# Shaping a nanobody against pyridoxamine 5'-phosphate oxidase

A tyrosine on a helix of pyridoxamine 5'-phosphate oxidase marks the site studied here, a surface that also takes in neighboring strands and loops. The binder is a nanobody with three variable loops, CDR1 to CDR3.

Target sequence: MRGSDCLPYCERMAFDPSDVPAFVAFVRAEAQGVVATVSPSGAPEAALVGIAALDDGTLVFDTLVGSRKAENLRHDHRIAVVIGTDGAVSAQIDGFGTIVRGTLREEYGGAYNEQFPGSRALDPDFAVVVVRPAWVRVYDASATPARVTESRW

Starting nanobody: QVQLVESGGGLVQTGDSLRLSCAASGRTFSILAMGWFRQAPGKERELVAAIFWGTGRPYYADFAKGRFTISRDNAKNMLYLRMSSLKPEDTAVYYCAASSDLGTLTEEEDYAYWGQGTQVTVSS

The predicted pose of the binder on its target:
Amino acid sequence: MRGSDCLPYCERMAFDPSDVPAFVAFVRAEAQGVVATVSPSGAPEAALVGIAALDDGTLVFDTLVGSRKAENLRHDHRIAVVIGTDGAVSAQIDGFGTIVRGTLREEYGGAYNEQFPGSRALDPDFAVVVVRPAWVRVYDASATPARVTESRW
Amino acid sequence: QVQLVESGGGLVQTGDSLRLSCAASGRTFSILAMGWFRQAPGKERELVAAIFWGTGRPYYADFAKGRFTISRDNAKNMLYLRMSSLKPEDTAVYYCAASSDLGTLTEEEDYAYWGQGTQVTVSS
């Protein structure tokens, strides 16, 4: 019965940004977000990606090795992420993104593929990016006035 | 830019247990894996155990399996090594190490940050 309650959209509940398990559940339920990276000239650049979350709040996404996201992250590790783009609750994340290699790539890329069966994150043409959140802000537009809470991690 | 400080070493007897701790500070958001290495006098430094920081999955050198347990507390930025059934062969300086983007878990050159080490001495 509850599955049909998500039409046309599945609304997510607001959560305490310092509650890491709740953050992880929110990210896993949304499964995607917008990442913002910084170009070599300092320009902000944004793109939609699939996003996995690990139990400690670490985020993982993949991108083509030649993508602008990957090039930007090789230059500047700063990253911002927005999750929850189609509901009343969204999360804003500031953090640091690292393109991982070798055994770290296998482990973190494997964790991504577990959440996204059929993903080719470990194919040679893809980079695996690990995001460590430093700051999380929750915006809840279902409240009147809208409620904003945040936490530094 | 990450500082690592080990503690918990000391002199113990064969068969004893000991828990080592490592406190991480500084830019700890960059840590993606941590490990324990050891160096006995006149020997090369060798991996004891490592852990993927985000997933918590451990790796153990063969000599450590069944006797040692690596664990971490992400909230406190602490890494632990519980050592049991200690033998004189375990006598060494034990080092905490951290990595932020390396290719392998087992090679010391892939760890950018190191503690000063803590001495463990196991008497007969």
């Amino acid at each position: 019965m509850r599955g049909s309650d998500c039409l046309p959209y599945c609304e997510r509940m607001a959560f305490d940004p310092s509650d890491v398990p709740a953050f992880v559940a929110f990210v896993r339920a949304e499964a995607q977000g917008v990442v913002a990276t910084v170009s070599p000239s300092g320009a902000p650049e944004a793109a939609l990606v699939g996003i996995a979350a690990l139990d400690d709040g670490t985020l993982v996404f993949d991108t083509l090795v030649g993508s602008r996201k990957a090039e930007n992250l090789r230059h500047d590790h700063r990253i911002a992420v927005v999750i929850g783009t189609d509901g009343a609750v969204s999360a804003q994340i500031d953090g640091f993104g690292t393109i991982v290699r070798g055994t770290l790539r296998e482990e973190y890329g494997g964790a991504y593929n577990e959440q996204f069966p059929g993903s080719r994150a470990l194919d040679p043409d893809f980079a695996v990016v690990v995001v460590r959140p430093a700051w999380v802000r929750v915006y809840d537009a279902s409240a009147t006035p809208a409620r904003v809470t945040e936490s530094r991690w | 830019q990450v500082q690592l400080v080990e503690s918990g070493g000391g002199l113990v007897q064969t068969g004893d247990s000991l828990r080592l701790s490592c406190a991480a500070s500084g830019r700890t958001f960059s840590i993606l894996a941590m490990g324990w290495f050891r160096q006995a006098p006149g020997k090369e430094r060798e991996l004891v155990a490592a852990i993927f920081w985000g997933t918590g999955r451990p790796y153990y050198a063969d000599f450590a399996k069944g006797r040692f347990t690596i664990s971490r507390d992400n909230a406190k930025n602490m890494l632990y090594l519980r050592m049991s059934s200690l033998k004189p062969e375990d006598t060494a300086v034990y080092y905490c190490a951290a990595s932020s983007d390396l290719g392998t878990l087992t090679e010391e050159e892939d760890y950018a940050y190191w503690g000063q080490g803590t001495q463990v001495t196991v008497s007969s």

All structures and outcomes are computed rather than measured, with each effect resting on how a structure prediction model scores the interface. Residues are numbered sequentially along each chain, not by an antibody scheme. Every step makes substitutions in the nanobody and is compared with the parent, the best design up to that point.

## 1. What does G54Y do in CDR2?

It ranks far worse, and the parent stays. The nanobody's Gly54 hydrogen-bonds through its backbone to the target's Tyr108, whereas the variant has no reliable predicted placement. A backbone this close to the target may leave no room for a ring.

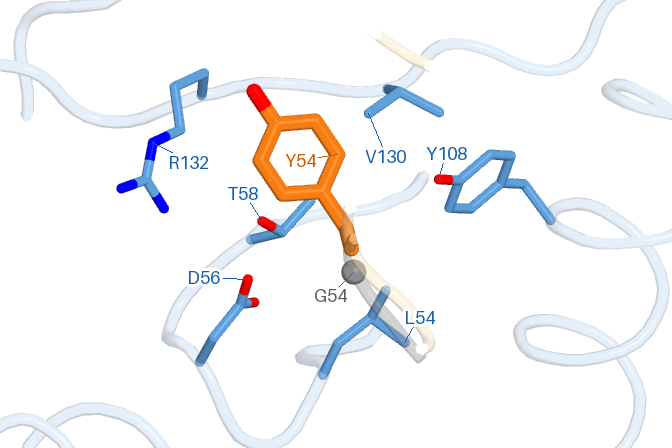
G54Y near the target's Asp56, Tyr108 and Arg132, with the old side chain gray, the new one orange and target residues blue. These views use one predicted model apiece and draw its polar contacts as dashes; the description keeps to bonds found in a majority of the models.

## 2. How does I31L/L32I fare in CDR1?

The pair is predicted to bind more weakly and is dropped. In the parent, Ile31 makes a backbone hydrogen bond to the target's Arg132, while Leu32 nestles among the target's Thr98, Leu104, Val130 and Arg132 and bonds through its backbone to Tyr108. The variant cannot be placed with confidence. Both substitutions merely move a branch point, suggesting that shape matters at one or both positions.

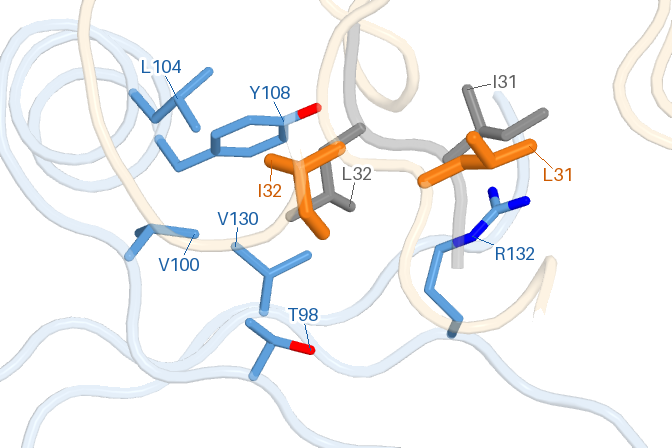
I31L/L32I beside the target's Thr98, Leu104, Tyr108, Val130 and Arg132.

## 3. What follows from D101N/L102A in CDR3?

This variant outperforms the parent in silico and replaces it. The binder's Asn101, like the aspartate before it, only brushes the target around Thr98 to Leu104. Its Ala102, however, rests against the target's Arg101, which leucine merely grazed. A smaller side chain may let the loop settle closer, though the lost charge could also contribute.

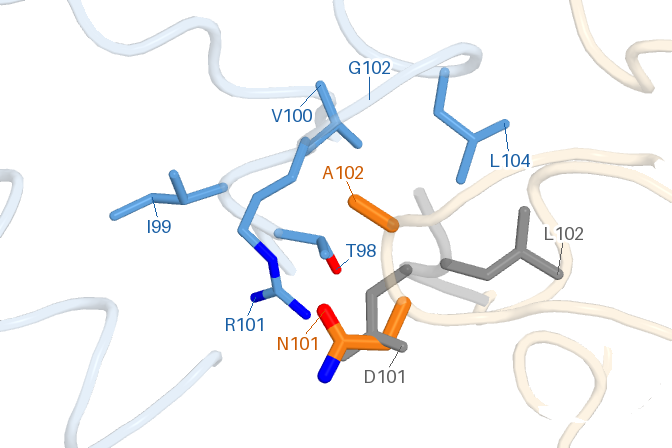
D101N/L102A alongside the target's Thr98, Ile99, Arg101 and Leu104.

## 4. What happens with W53D/S100T?

The result is far inferior by the score and is discarded. The parent's Trp53, in CDR2, lightly touches the target's Asp56, Tyr108 and Arg132, and its Ser100, in CDR3, skims Thr98. The variant's position is uncertain. A new carboxylate near the target's Asp56 could be repelled, but neither substitution is tested alone.

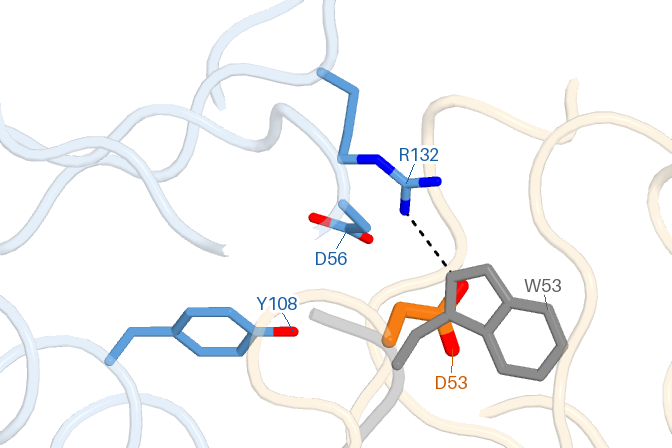
W53D near the target's Asp56, Tyr108 and Arg132.

## 5. What is the effect of F52I in CDR2?

It ranks about the same, so phenylalanine stays. The ring lies across the target's Thr103, Leu104 and Glu107, while isoleucine meets Glu107 and Tyr108. The binder's Thr55 lets go of Glu107, but its Asn101 gains hydrogen bonds to the target backbone at Ile99 and Arg101. These gains and losses may cancel.

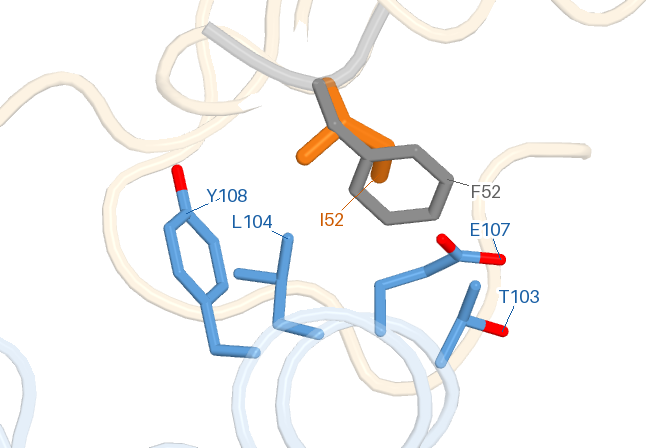
F52I beside the target's Thr103, Leu104, Glu107 and Tyr108.

## 6. Where does W53Y/A102V lead?

Predicted binding is much worse, and the parent is retained. The light contacts of the binder's Trp53, and the fit of its Ala102 against the target's Arg101, give way to an unresolved binding mode. Valine may crowd a spot that suits alanine, or tryptophan may support CDR2 in a way its contacts do not reveal.

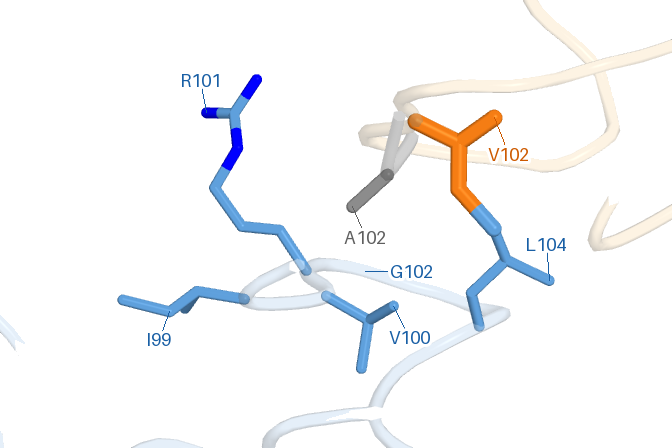
A102V by the target's Val100, Arg101 and Gly102.

## 7. How does F29L compare in CDR1?

It underperforms in silico and is set aside. The binder's Phe29 leans on the target's Phe96. Leucine instead meets Arg132 and Ala134, with a backbone hydrogen bond to Arg132. Meanwhile, the binder's Ile31 loses its bond to Arg132, and framework Asn74 loses one to the target's Asp56. The aromatic pairing seems to hold CDR1 in a favorable position.

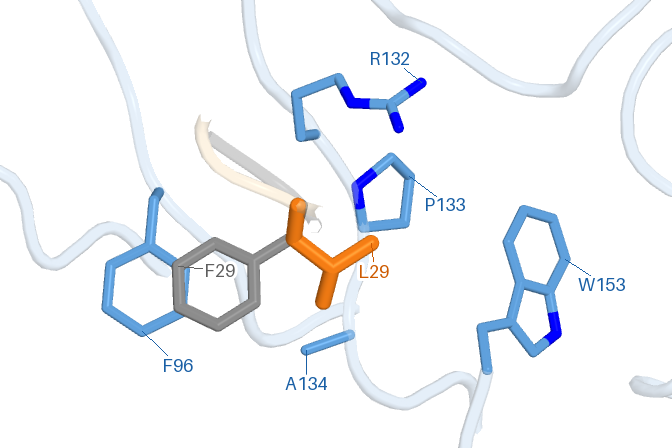
F29L near the target's Phe96, Arg132 and Ala134.

## 8. What comes of T28E/T55K?

The pair ranks much worse and is not kept. In the parent, CDR1's Thr28 just reaches the target's Arg132, and CDR2's Thr55 touches and hydrogen-bonds to Glu107. Both new charges look complementary to those partners, yet the model finds no convincing arrangement. Longer side chains may not fit, though the loss cannot be assigned to either one.

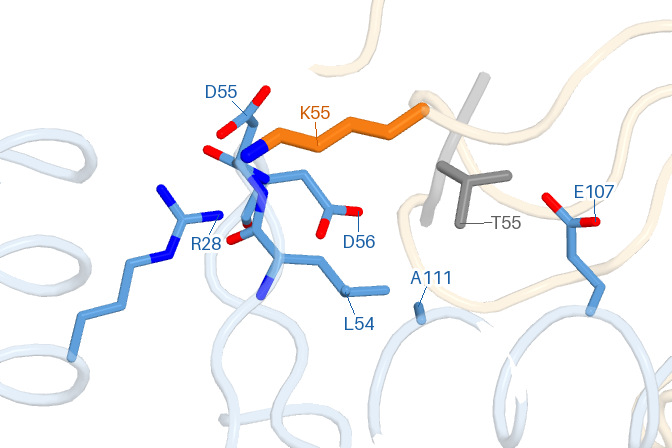
T55K laid onto the parent's pose, near the target's Asp56, Glu107 and Ala111.

## 9. What does A33I bring to CDR1?

It is predicted to bind more tightly and becomes the parent. Alanine scarcely reaches the target's Leu104, whereas isoleucine sits against it, plausibly filling a hydrophobic gap. The binder's Asn101 also gains hydrogen bonds to the target backbone at Ile99 and Arg101. Those appeared in step 5 without a net benefit, so they may not be the whole explanation.

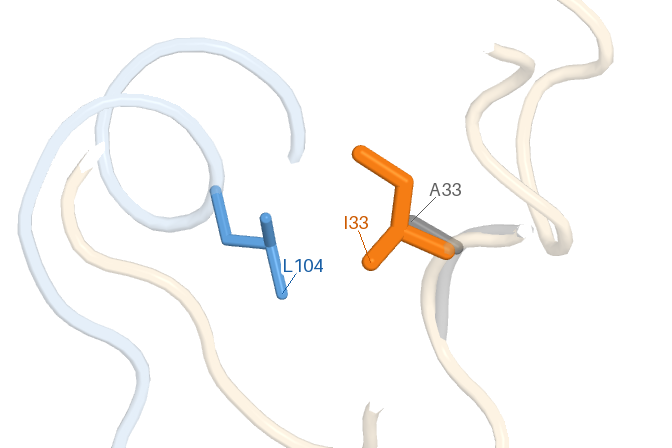
A33I next to the target's Leu104.

## 10. How does the design respond to L32Y/R57L?

It is far inferior by the score, leaving the parent unchanged. The binder's Leu32 is enclosed by the target's Thr98, Tyr108, Val130 and Arg132, and its Arg57, in CDR2, forms a salt bridge with Glu107. No dependable complex emerges for the variant. Tyrosine may overfill the pocket, and leucine cannot form the salt bridge; either could be costly.

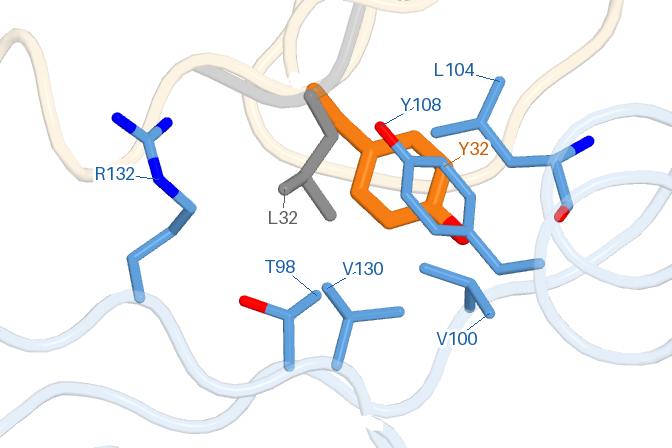
L32Y laid onto the parent's pose, among the target's Thr98, Tyr108, Val130 and Arg132.

## 11. What does F29N/N101E change?

This pair is predicted to bind worse and is dropped. The binder's Asn29 trades the contact with the target's Phe96 for hydrogen bonds to Arg132 and Pro133. Its Glu101 only grazes Leu104, losing asparagine's bonds to the target backbone, probably because a carboxylate cannot donate hydrogen bonds.

The binder's Ala102 gains contact with the target's Val100 and Arg101, but its Gly103 releases the target's Thr103, and its Leu32 no longer rests against Tyr108. Both loops appear to shift.

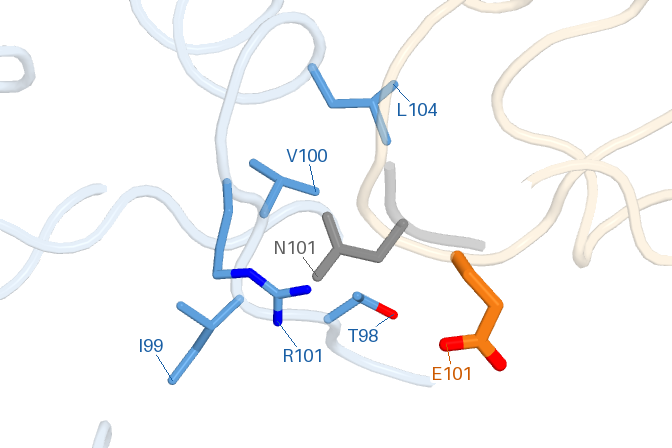
N101E near the target's Ile99, Val100, Arg101 and Leu104.

## 12. How does G103D perform in CDR3?

It is superior by the score and is carried forward. The binder's Asp103 preserves glycine's backbone hydrogen bonding with the target's Thr103 and adds a salt bridge to Arg101. The benefit likely comes from pairing charges without disturbing the backbone.

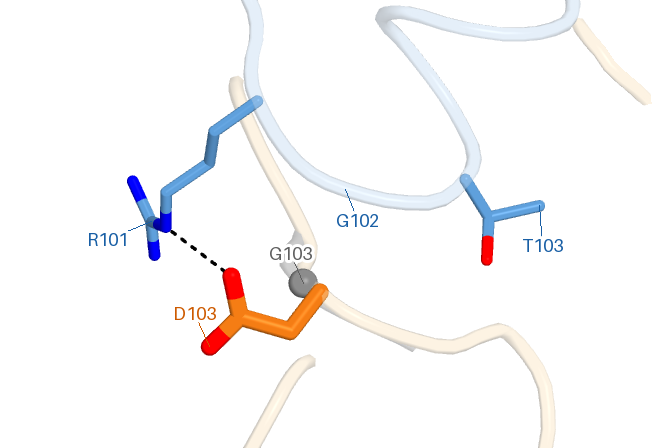
G103D with the target's Arg101, Gly102 and Thr103.

## 13. What results from F52R/L105A?

Binding is predicted to be much weaker, so the parent stands. Its Phe52 covers the target's Thr103, Leu104 and Glu107, and Leu105 in CDR3 also touches Thr103. The variant has no trustworthy placement. Arginine might pair with Glu107, but together these substitutions remove nonpolar cover that the helix seems to favor.

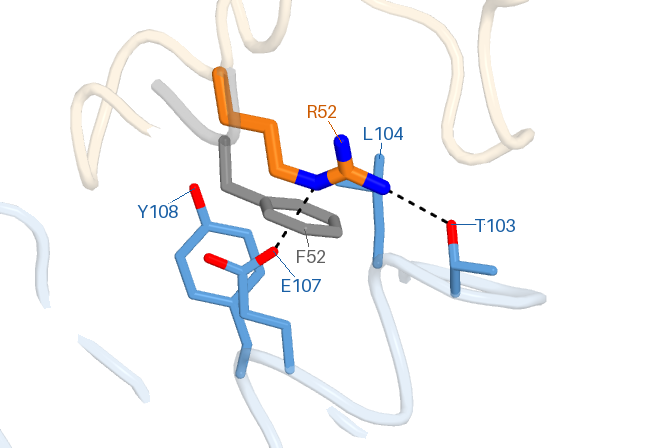
F52R beside the target's Thr103, Leu104 and Glu107.

## 14. How does L32V/T104Y turn out?

It underperforms by a wide margin in silico and is discarded. The binder's Val32 still reaches the target's Leu104, Tyr108 and Val130 but, unlike leucine, misses Thr98 and Arg132. In CDR3, Thr104 grazed the target's Thr103, while tyrosine finds no lasting partner. The binder's Asp103 also loses some hydrogen bonding to Thr103, although its Asn101 picks up Thr98. An underfilled pocket and a disturbed CDR3 are both plausible causes.

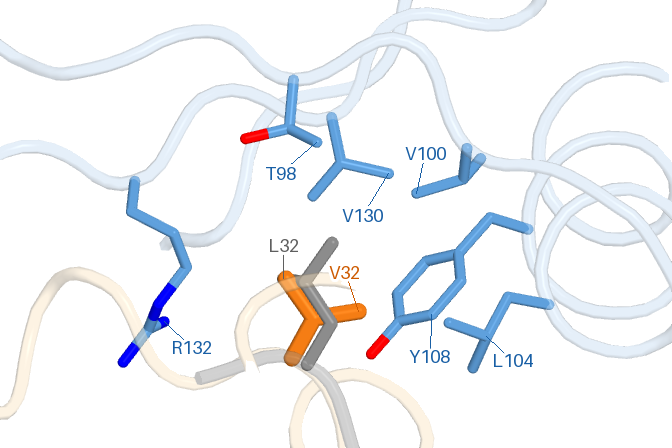
L32V among the target's Thr98, Leu104, Tyr108, Val130 and Arg132.

## 15. What happens under I31Q/D103H?

The variant ranks far worse and is not adopted. The parent's Ile31 bonds through its backbone to the target's Arg132, and its Asp103 engages Arg101 and Thr103. The new complex is too uncertain to interpret. Histidine forfeits the salt bridge, but glycine managed without one, so the ring's bulk or the polar glutamine may matter too.

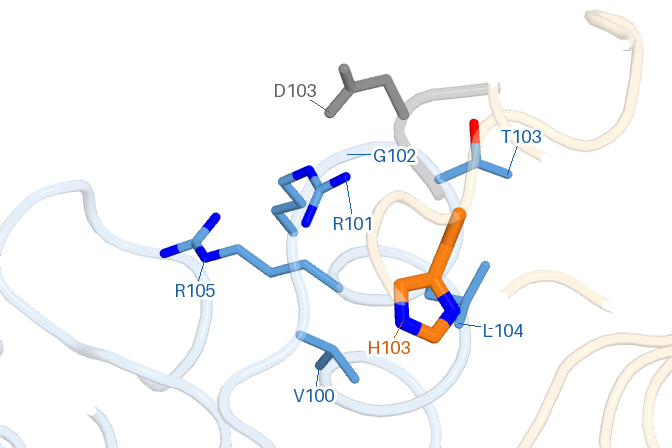
D103H laid onto the parent's pose, near the target's Arg101, Thr103 and Arg105.

## 16. What is the outcome of S30E/E108P?

The pair is predicted to bind better and becomes the parent. Neither position 30 in CDR1 nor position 108 in CDR3 touches the target consistently, before or after, so the contacts do not explain the gain. Proline might stiffen CDR3, but that is conjecture.

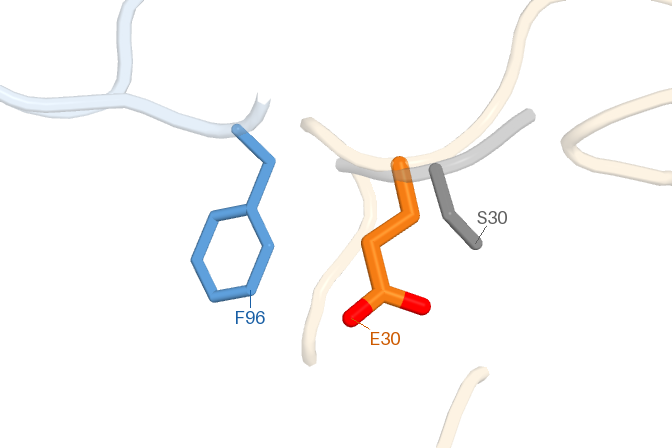
S30E shown with the target's Phe96.

## The resulting design

The best design carries S30E/A33I/D101N/L102A/G103D/E108P. It ranks far better than the starting nanobody, and its interface is predicted with confidence.

Final nanobody: QVQLVESGGGLVQTGDSLRLSCAASGRTFEILIMGWFRQAPGKERELVAAIFWGTGRPYYADFAKGRFTISRDNAKNMLYLRMSSLKPEDTAVYYCAASSNADTLTEPEDYAYWGQGTQVTVSS

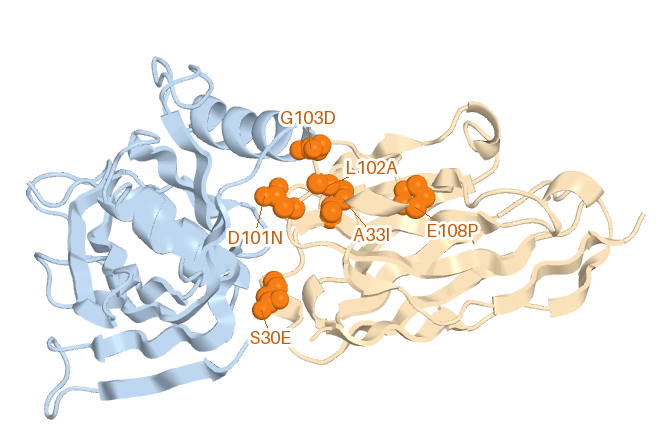
The whole final complex, with the target pale blue, the binder pale orange and the side chains that differ from the start as orange spheres.

## What this target wants

The predictions favor a closely fitted hydrophobic core from the binder's CDR1: an aromatic ring at 29 against the target's Phe96, leucine at 32 among Thr98, Tyr108, Val130 and Arg132, and isoleucine at 33 against Leu104. The binder's Ile31 adds a backbone bond to Arg132.

In CDR2, they favor a hydrophobic residue at 52, either phenylalanine or isoleucine, and glycine at 54 beside the target's Tyr108. The binder's Thr55 and Arg57 supply polar partners for Glu107, while framework Asn74 meets the target's Asp56.

In CDR3, the favored pattern is a neutral hydrogen-bond donor at 101 for the target's loop backbone, a small residue at 102, aspartate at 103 for the target's Arg101, and leucine at 105 against Thr103.

The predictions argue against bulk at binder position 54, loss of the ring at 29, and charges chosen only because an opposite charge lies nearby. Replacing the binder's Ile31, Leu32 or Trp53 also looks risky, although each was changed only alongside another substitution.